Designing a minibinder for the edge of an ACT domain sheet

The edge of a beta sheet poses a chemical problem: its backbone can hydrogen-bond to water, so a binder must replace those bonds while fitting the oily and charged side chains nearby. Here the edge belongs to a CASTOR ACT domain-containing protein from Pseudoalteromonas. All structures and outcomes below are computed predictions, with no binding measured.

Target sequence: MNFNLRVLPELYSIYKLKDLSNIELPKTREFFSLTVTDDEYSLISSVEIDSEYESVSRNWKCIKVDGELPFDAVGVTASLCSAVANGGVSLFAVCTHDRDFILIEENTLEQAIELLKGAGHKFDL

Starting minibinder, 81 residues: MRRELVYQKTYRYTRDGRDERLKLFLFLVTDPDGREYYEAEDDFYDDDGEIFAVVTYPYRADDLDEAIDAAEAFARLFINN

Predicted structure:
């Protein structure tokens, strides 16, 4: 199954937060992902944050799968991730009910794009 | 891990003069050890229909109604500001 992909224009940081104080939705509607688990608070954002964090990984680019995906579209994220990871490129994935996102370090983005094109996917923009 | 959708609700609201939508999904999650918990996913859409934010948060509630109340209360913190 082949998808239309789009590289979002912003640079993203992946934070491990100490707490959720001062976390707000972005005014610019840039992509934002907050995941809370028993072990950590993980934030993906292109906007510099005021909250204290334990660590940050900077200079990521985000690839978005265009269009709504049916929830039962099994293996979409796994297929995309496998295409990139099998080429030796590190990634971080975010899955939502309706959308998939893949974060790629900026310095390997061109390689990731070539791997995804080689798997038959197309890039818009 | 098994993830079953057990509740959903869409909120429409205005923020900074623009219409937005929150799609709240609540899942019953069964981990590989057989433990169950609820997980809320709040997906935020702009007025062009593009998702711009996702918040995922677990709840250790005893029943579905308790989990729904908690998830809705937390989600409202983002849309009432």
């Amino acid at each position: 199954m082949n998808f239309n992909l789009r590289v979002l224009p912003e640079l993203y940081s992946i934070y491990k937060l100490k707490d959720l104080s001062n976390i707000e939705l972005p005014k610019t509607r840039e992509f934002f992902s907050l995941t809370v688990t028993d072990d950590e608070y993980s934030l993906i954002s292109s906007v510099e944050i005021d909250s204290e964090y334990e660590s940050v990984s900077r200079n990521w680019k985000c690839i978005k799968v265009d269009g709504e995906l049916p929830f039962d579209a099994v293996g979409v994220t796994a297929s995309l991730c496998s295409a990139v990871a099998n080429g030796g490129v590190s990634l971080f994935a975010v899955c939502t009910h309706d959308r998939d996102f893949i974060l790629i370090e900026e310095n390997t983005l061109e390689q990731a794009i070539e791997l995804l094109k080689g798997a038959g996917h197309k890039f818009d923009l | 891990m098994r993830r079953e959708l057990v509740y959903q609700k869409t909120y429409r609201y205005t923020r900074d003069g623009r219409d937005e939508r929150l799609k709240l999904f609540l899942f019953l999650v069964t981990d590989p050890d057989g433990r169950e918990y609820y997980e809320a996913e709040d997906d935020f859409y702009d007025d062009d229909g593009e998702i711009f934010a996702v918040v995922t948060y677990p709840y250790r509630a005893d029943d579905l109604d308790e989990a729904i109340d908690a998830a809705e209360a937390f989600a409202r913190l983002f849309i009432n500001n």

The binder's fourth strand pairs with the target backbone at F32, L34 and V36, with target loops on either side. Each variant makes replacements in the parent sequence, meaning the best binder so far, and is compared with it.

What does G49A do to a loop glycine that only grazes target R99? The variant scores below the parent sequence and is dropped. It has no reliably modelled complex, so contacts cannot explain the result. The loop may need a backbone shape that glycine adopts more easily than alanine.

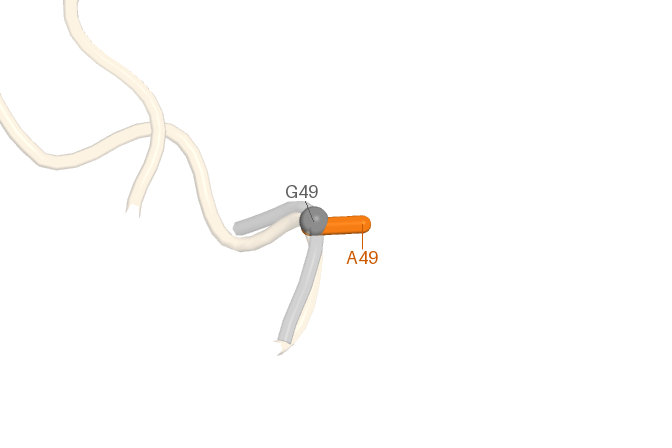
G49A is overlaid on the parent's pose, with no target residue near enough to draw; close-ups show old side chains in gray, new ones in orange and target residues in blue. Dashes in these pictures mark polar contacts in a single prediction; a bond that most other predictions lack is treated as absent in the text.

What about N81Q, at a binder terminus that makes no lasting contact with the target? Predicted affinity increases, and Q81 is kept. The glutamine hydrogen-bonds to the backbone of target I23 and L25 and rests against E24, probably because its extra methylene brings the amide within reach. Elsewhere, binder F74 meets target L20, while binder F27 leaves target F71.

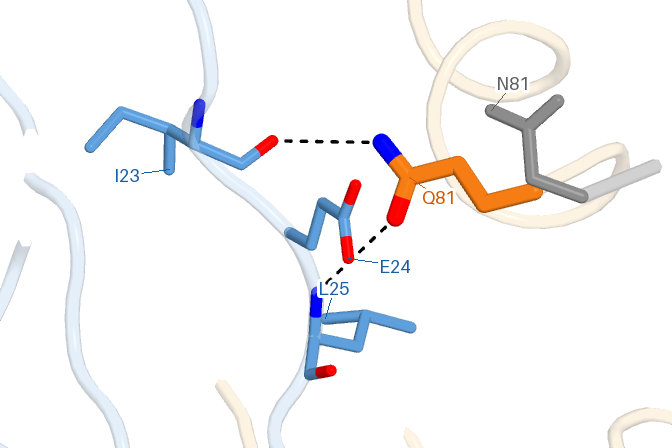
N81Q is shown with target I23, E24 and L25.

How does E41H/F52R fare? E41, on the third strand, touches target T96 and H97 and bonds to the H97 backbone. F52, on the fourth, lies against target L25, P26 and R29 and pairs with the F32 backbone. The variant scores far below the parent and is discarded. H41 merely brushes target C95. R52 keeps the pairing and bonds to the backbone of target P26 and T28, but the ring's packing is gone, as is the salt bridge from binder E20 to target R29. The new polar bonds seem poor compensation, though either replacement could be responsible.

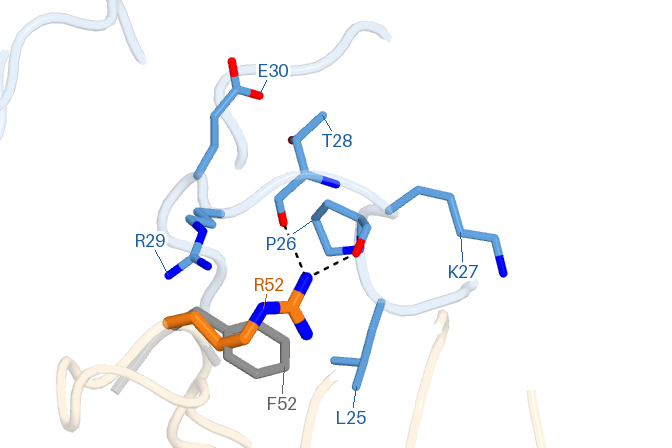
F52R is shown with target residues L25 through E30.

What follows from F52M/Q81N, which changes that same ring and the glutamine bonded to target I23 and L25? Predicted affinity decreases sharply, and the parent stays. No dependable binding arrangement emerges. Both positions meet the same target loop, so the pair plausibly loosens it at separate points.

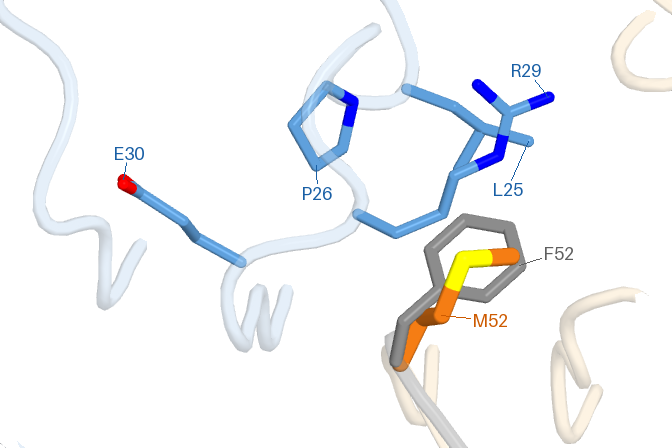
F52M is overlaid on the parent's pose beside target L25, P26, R29 and E30.

What happens with R15S/R18Y/V54N? R15, on the first strand, bonds to target L25, P26 and R29, and R18, on the second, leans on R29. V54 pairs with target F32 and L34 while touching F31, S33 and T96. This variant scores far below the parent and is set aside. It cannot be placed on the target with confidence. A polar asparagine may disrupt the middle of the paired strand, but its effect cannot be separated from the loss of the arginines.

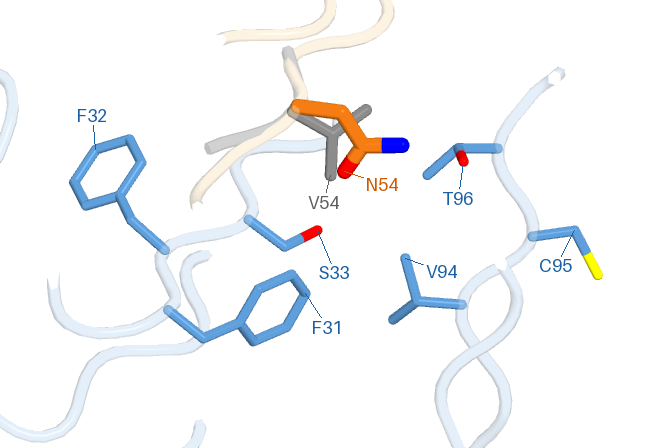
V54N is overlaid on the parent's pose among target F31 to S33 and V94 to T96.

Does F27Y matter, at a second-strand ring that just skims target H97? It scores above the parent and is carried forward. Y27 settles against target F71, while binder E41 stops packing against target H97 and binder F74 leaves target L20. The aromatic contact may help, although no hydrogen bond to the target explains the value of the hydroxyl.

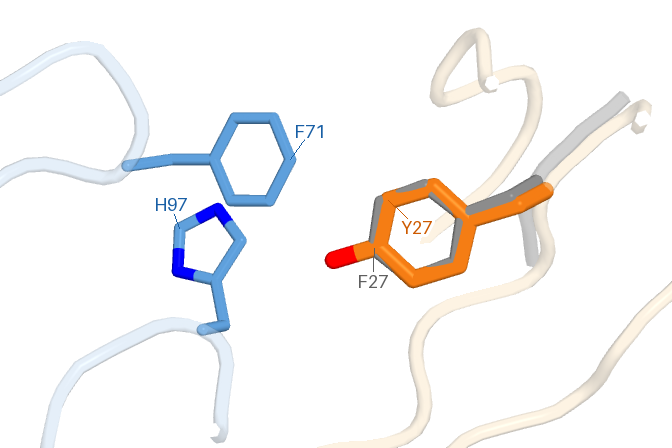
F27Y is shown with target F71 and H97.

What comes of Y57K/L77R, where fourth-strand Y57 rests on target V36 and helical L77 has no steady partner? Predicted affinity increases, and both replacements join the parent sequence. K57 still touches V36, R77 reaches the backbone of target L20, and binder F74 regains its contact with L20. Arginine is a long hydrogen-bond donor and may tether the helix, but this variant alone cannot divide the credit.

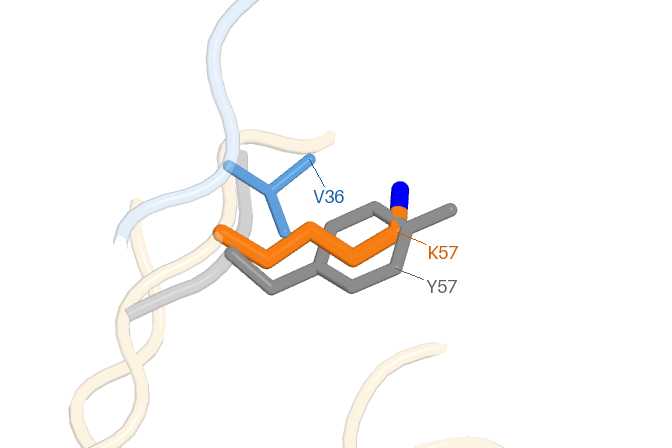
Y57K is shown with target V36.

And L22A/I51F/D62K? Loop residue I51 sits against target T96, R99 and F101, whereas second-strand L22 and loop residue D62 make no persistent target contact. The variant scores above the parent, and all three are kept. F51 retains the isoleucine's partners and adds target F31, while A22 and K62 remain out of contact. Binder F78 gains target L34, and binder K23 loses its salt bridge to target D98. The larger ring may fill this partly aromatic patch better, though it is not tested alone.

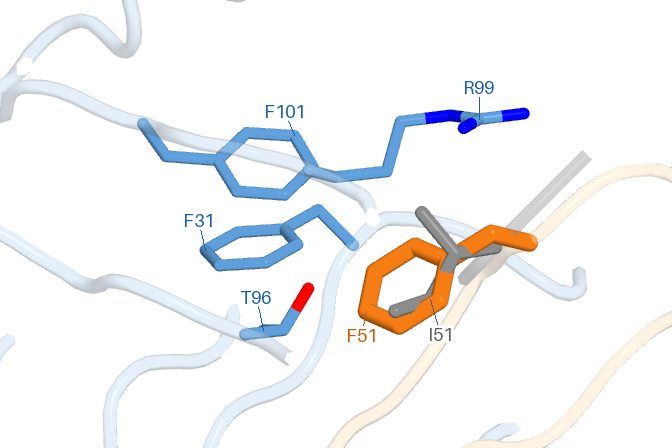
I51F is shown with target F31, T96, R99 and F101.

What is the effect of F25Y, on a second-strand ring lying against target H97? Predicted affinity is essentially unchanged, so F25 stays. Tyrosine makes the same contact, suggesting that either ring serves. The hydrogen bond from binder Y45 to target D98 disappears without evident cost.

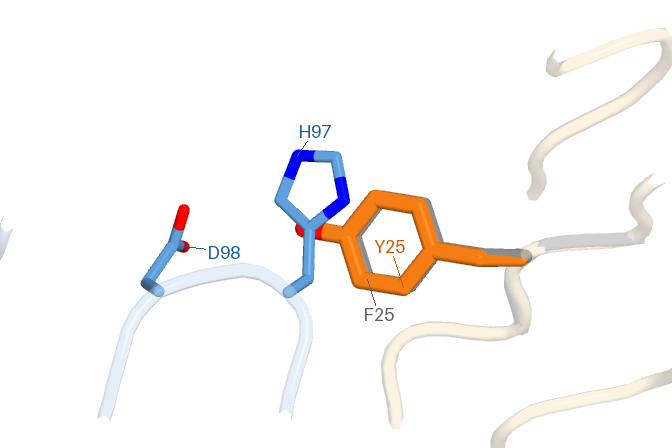
F25Y is shown with target H97 and D98.

How does R2S/F25Y/Y45F compare? Besides the ring on target H97, it changes R2, a first-strand residue off the interface, and Y45, the third-strand donor to target D98. It scores about level with the parent and is not adopted. S2 finds no partner, Y25 stays on H97, and F45 only grazes target R99. The bond to D98 looks dispensable, perhaps because water can replace it.

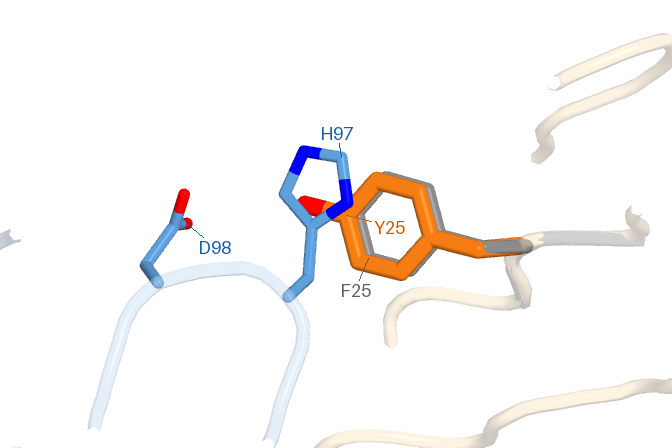
The F25Y replacement of this variant is shown with target H97 and D98.

What does reversing a charge with R21E do, at a second-strand position with no stable target contact? Predicted affinity holds about steady, and the parent is retained. The glutamate makes no lasting contact either, which probably explains the indifference.

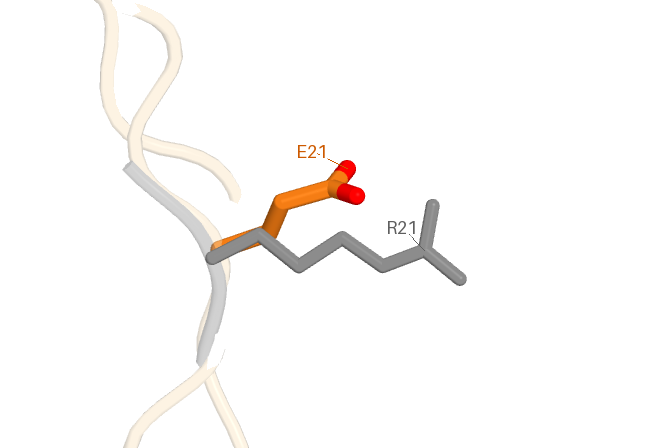
R21E is shown, with no target residue close enough to draw.

How does the interface respond to F52I, replacing the ring against target L25, P26 and R29? The variant scores below the parent and is rejected. I52 keeps only P26 and loses the backbone pairing with target F32, while binder R15 loses its bond to target R29. A short, branched side chain apparently cannot cover the loop as the ring does.

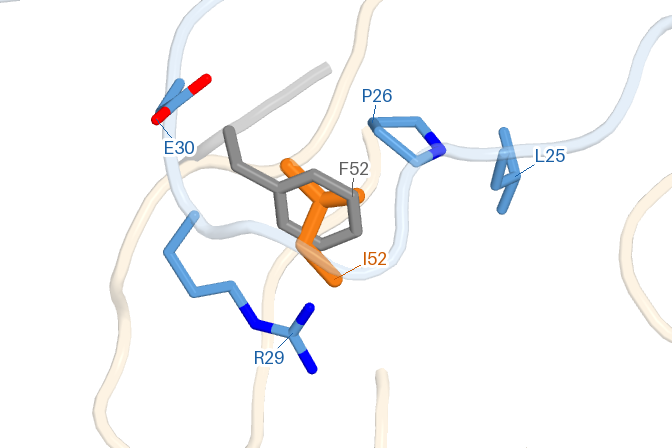
F52I is shown with target L25, P26, R29 and E30.

What if the same ring is replaced through F52M alone? Predicted affinity decreases, and F52 remains. Methionine preserves the pairing with target F32 but not the packing against the loop. Binder R15 also loses contacts there, and a new salt bridge from binder D48 to target R29 does not make up the difference. The position seems to need a broad, flat surface as well as hydrophobicity.

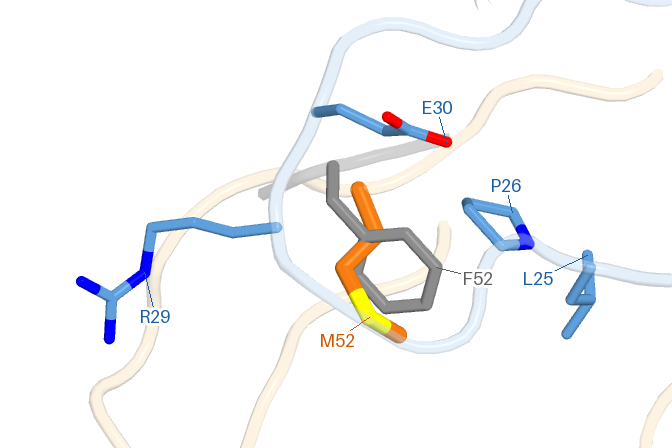
F52M is shown with target L25, P26, R29 and E30.

Where does K57A, which trims the lysine resting on target V36, leave the design? It scores about the same as the parent, which keeps K57. Alanine still touches V36, as tyrosine and lysine do, so the contact probably depends on atoms near the backbone.

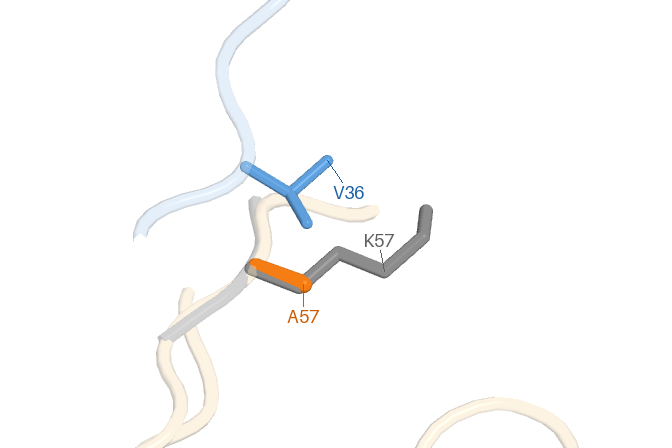
K57A is shown with target V36.

What does F44I do to a third-strand ring that presses on target L25? Predicted affinity decreases greatly, and the variant is dropped. I44 scarcely reaches target L25 and F32. Binder F52 also loses L25, and the bond from binder Y45 to target D98 lapses. F44 may therefore both cover the leucine and brace the neighboring ring.

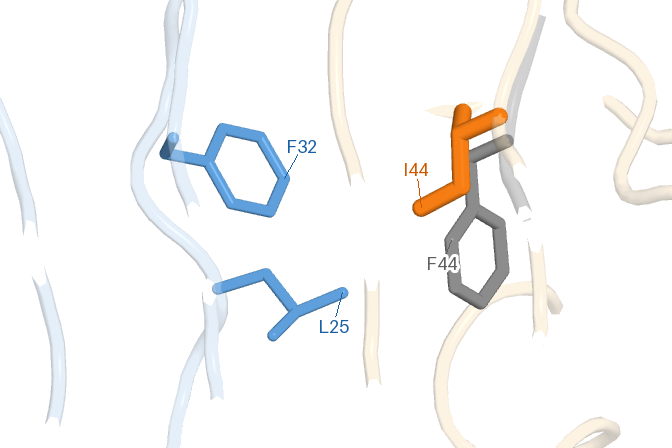
F44I is shown with target L25 and F32.

What happens when R77L restores the original residue in place of the arginine bonded to the backbone of target L20? The variant scores below the parent, so R77 stays. Leucine makes no steady target contact. Binder Y45 also releases target D98, but that happens in neutral variants too, leaving the L20 bond as the likelier cause. This suggests that arginine contributes to the gain from Y57K/L77R.

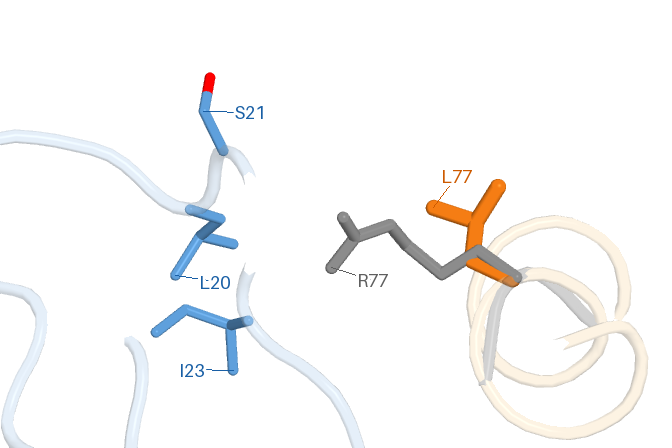
R77L is shown with target L20, S21 and I23.

How does F78Y fare, where a helix ring lies against target L25 and L34? Predicted affinity decreases, and F78 is retained. Y78 keeps L25 but loses L34, and binder Y45 again lets go of target D98. A hydroxyl is probably costly to bury among leucine side chains, which offer it no hydrogen bond.

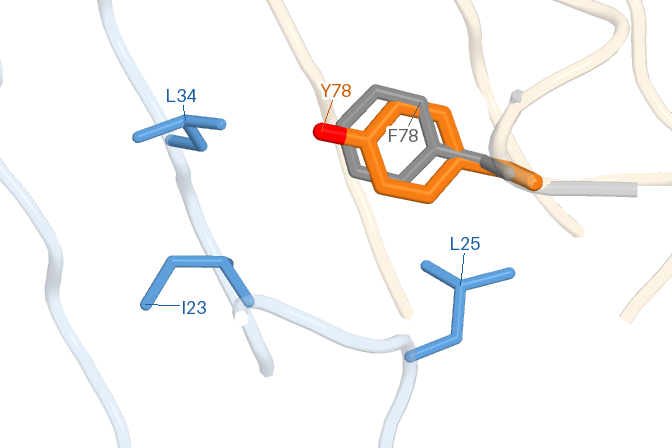
F78Y is shown with target I23, L25 and L34.

The best design overall carries L22A/F27Y/I51F/Y57K/D62K/L77R/N81Q. It scores far above the starting binder, and its interface is predicted with confidence.

Its sequence: MRRELVYQKTYRYTRDGRDERAKLFLYLVTDPDGREYYEAEDDFYDDDGEFFAVVTKPYRAKDLDEAIDAAEAFARRFINQ

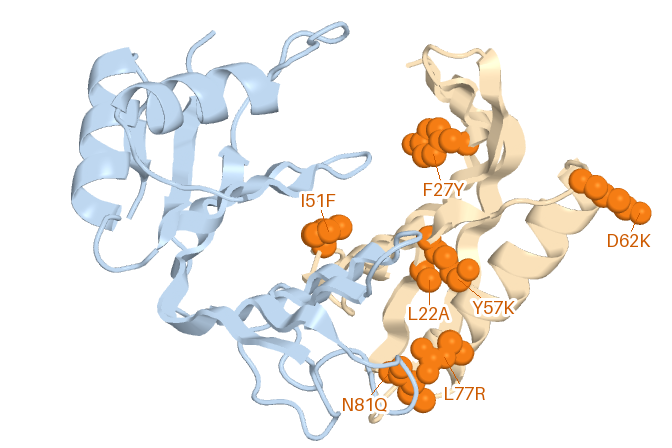
The final complex shows the target in pale blue and the binder in pale orange, with side chains that differ from the start as orange spheres.

What, then, does this target want from a binder? The predictions favor a strand that extends its sheet, with binder F52, V54 and T56 pairing with target F32, L34 and V36. Around target L25 they favor phenylalanine at binder positions 44, 52 and 78. Isoleucine at 44, isoleucine or methionine at 52, and tyrosine at 78 each lower predicted affinity, most severely at 44.

They also favor long hydrogen-bond donors that reach the target's loop backbone: arginine at binder position 77 and glutamine at 81. Tyrosine is preferred at 27, although its contact with target F71 does not persist in the final model. Binder F51 appears to suit the patch around target F31 and F101, on the evidence of a combined variant only.

Binder positions 2, 21, 25, 45 and 57 tolerate the replacements tried. The predictions argue against alanine in place of binder G49. Less directly, since these change only in combinations, they argue against disturbing binder R15, R18 and E41 or placing a polar side chain at 54, in the middle of the paired strand.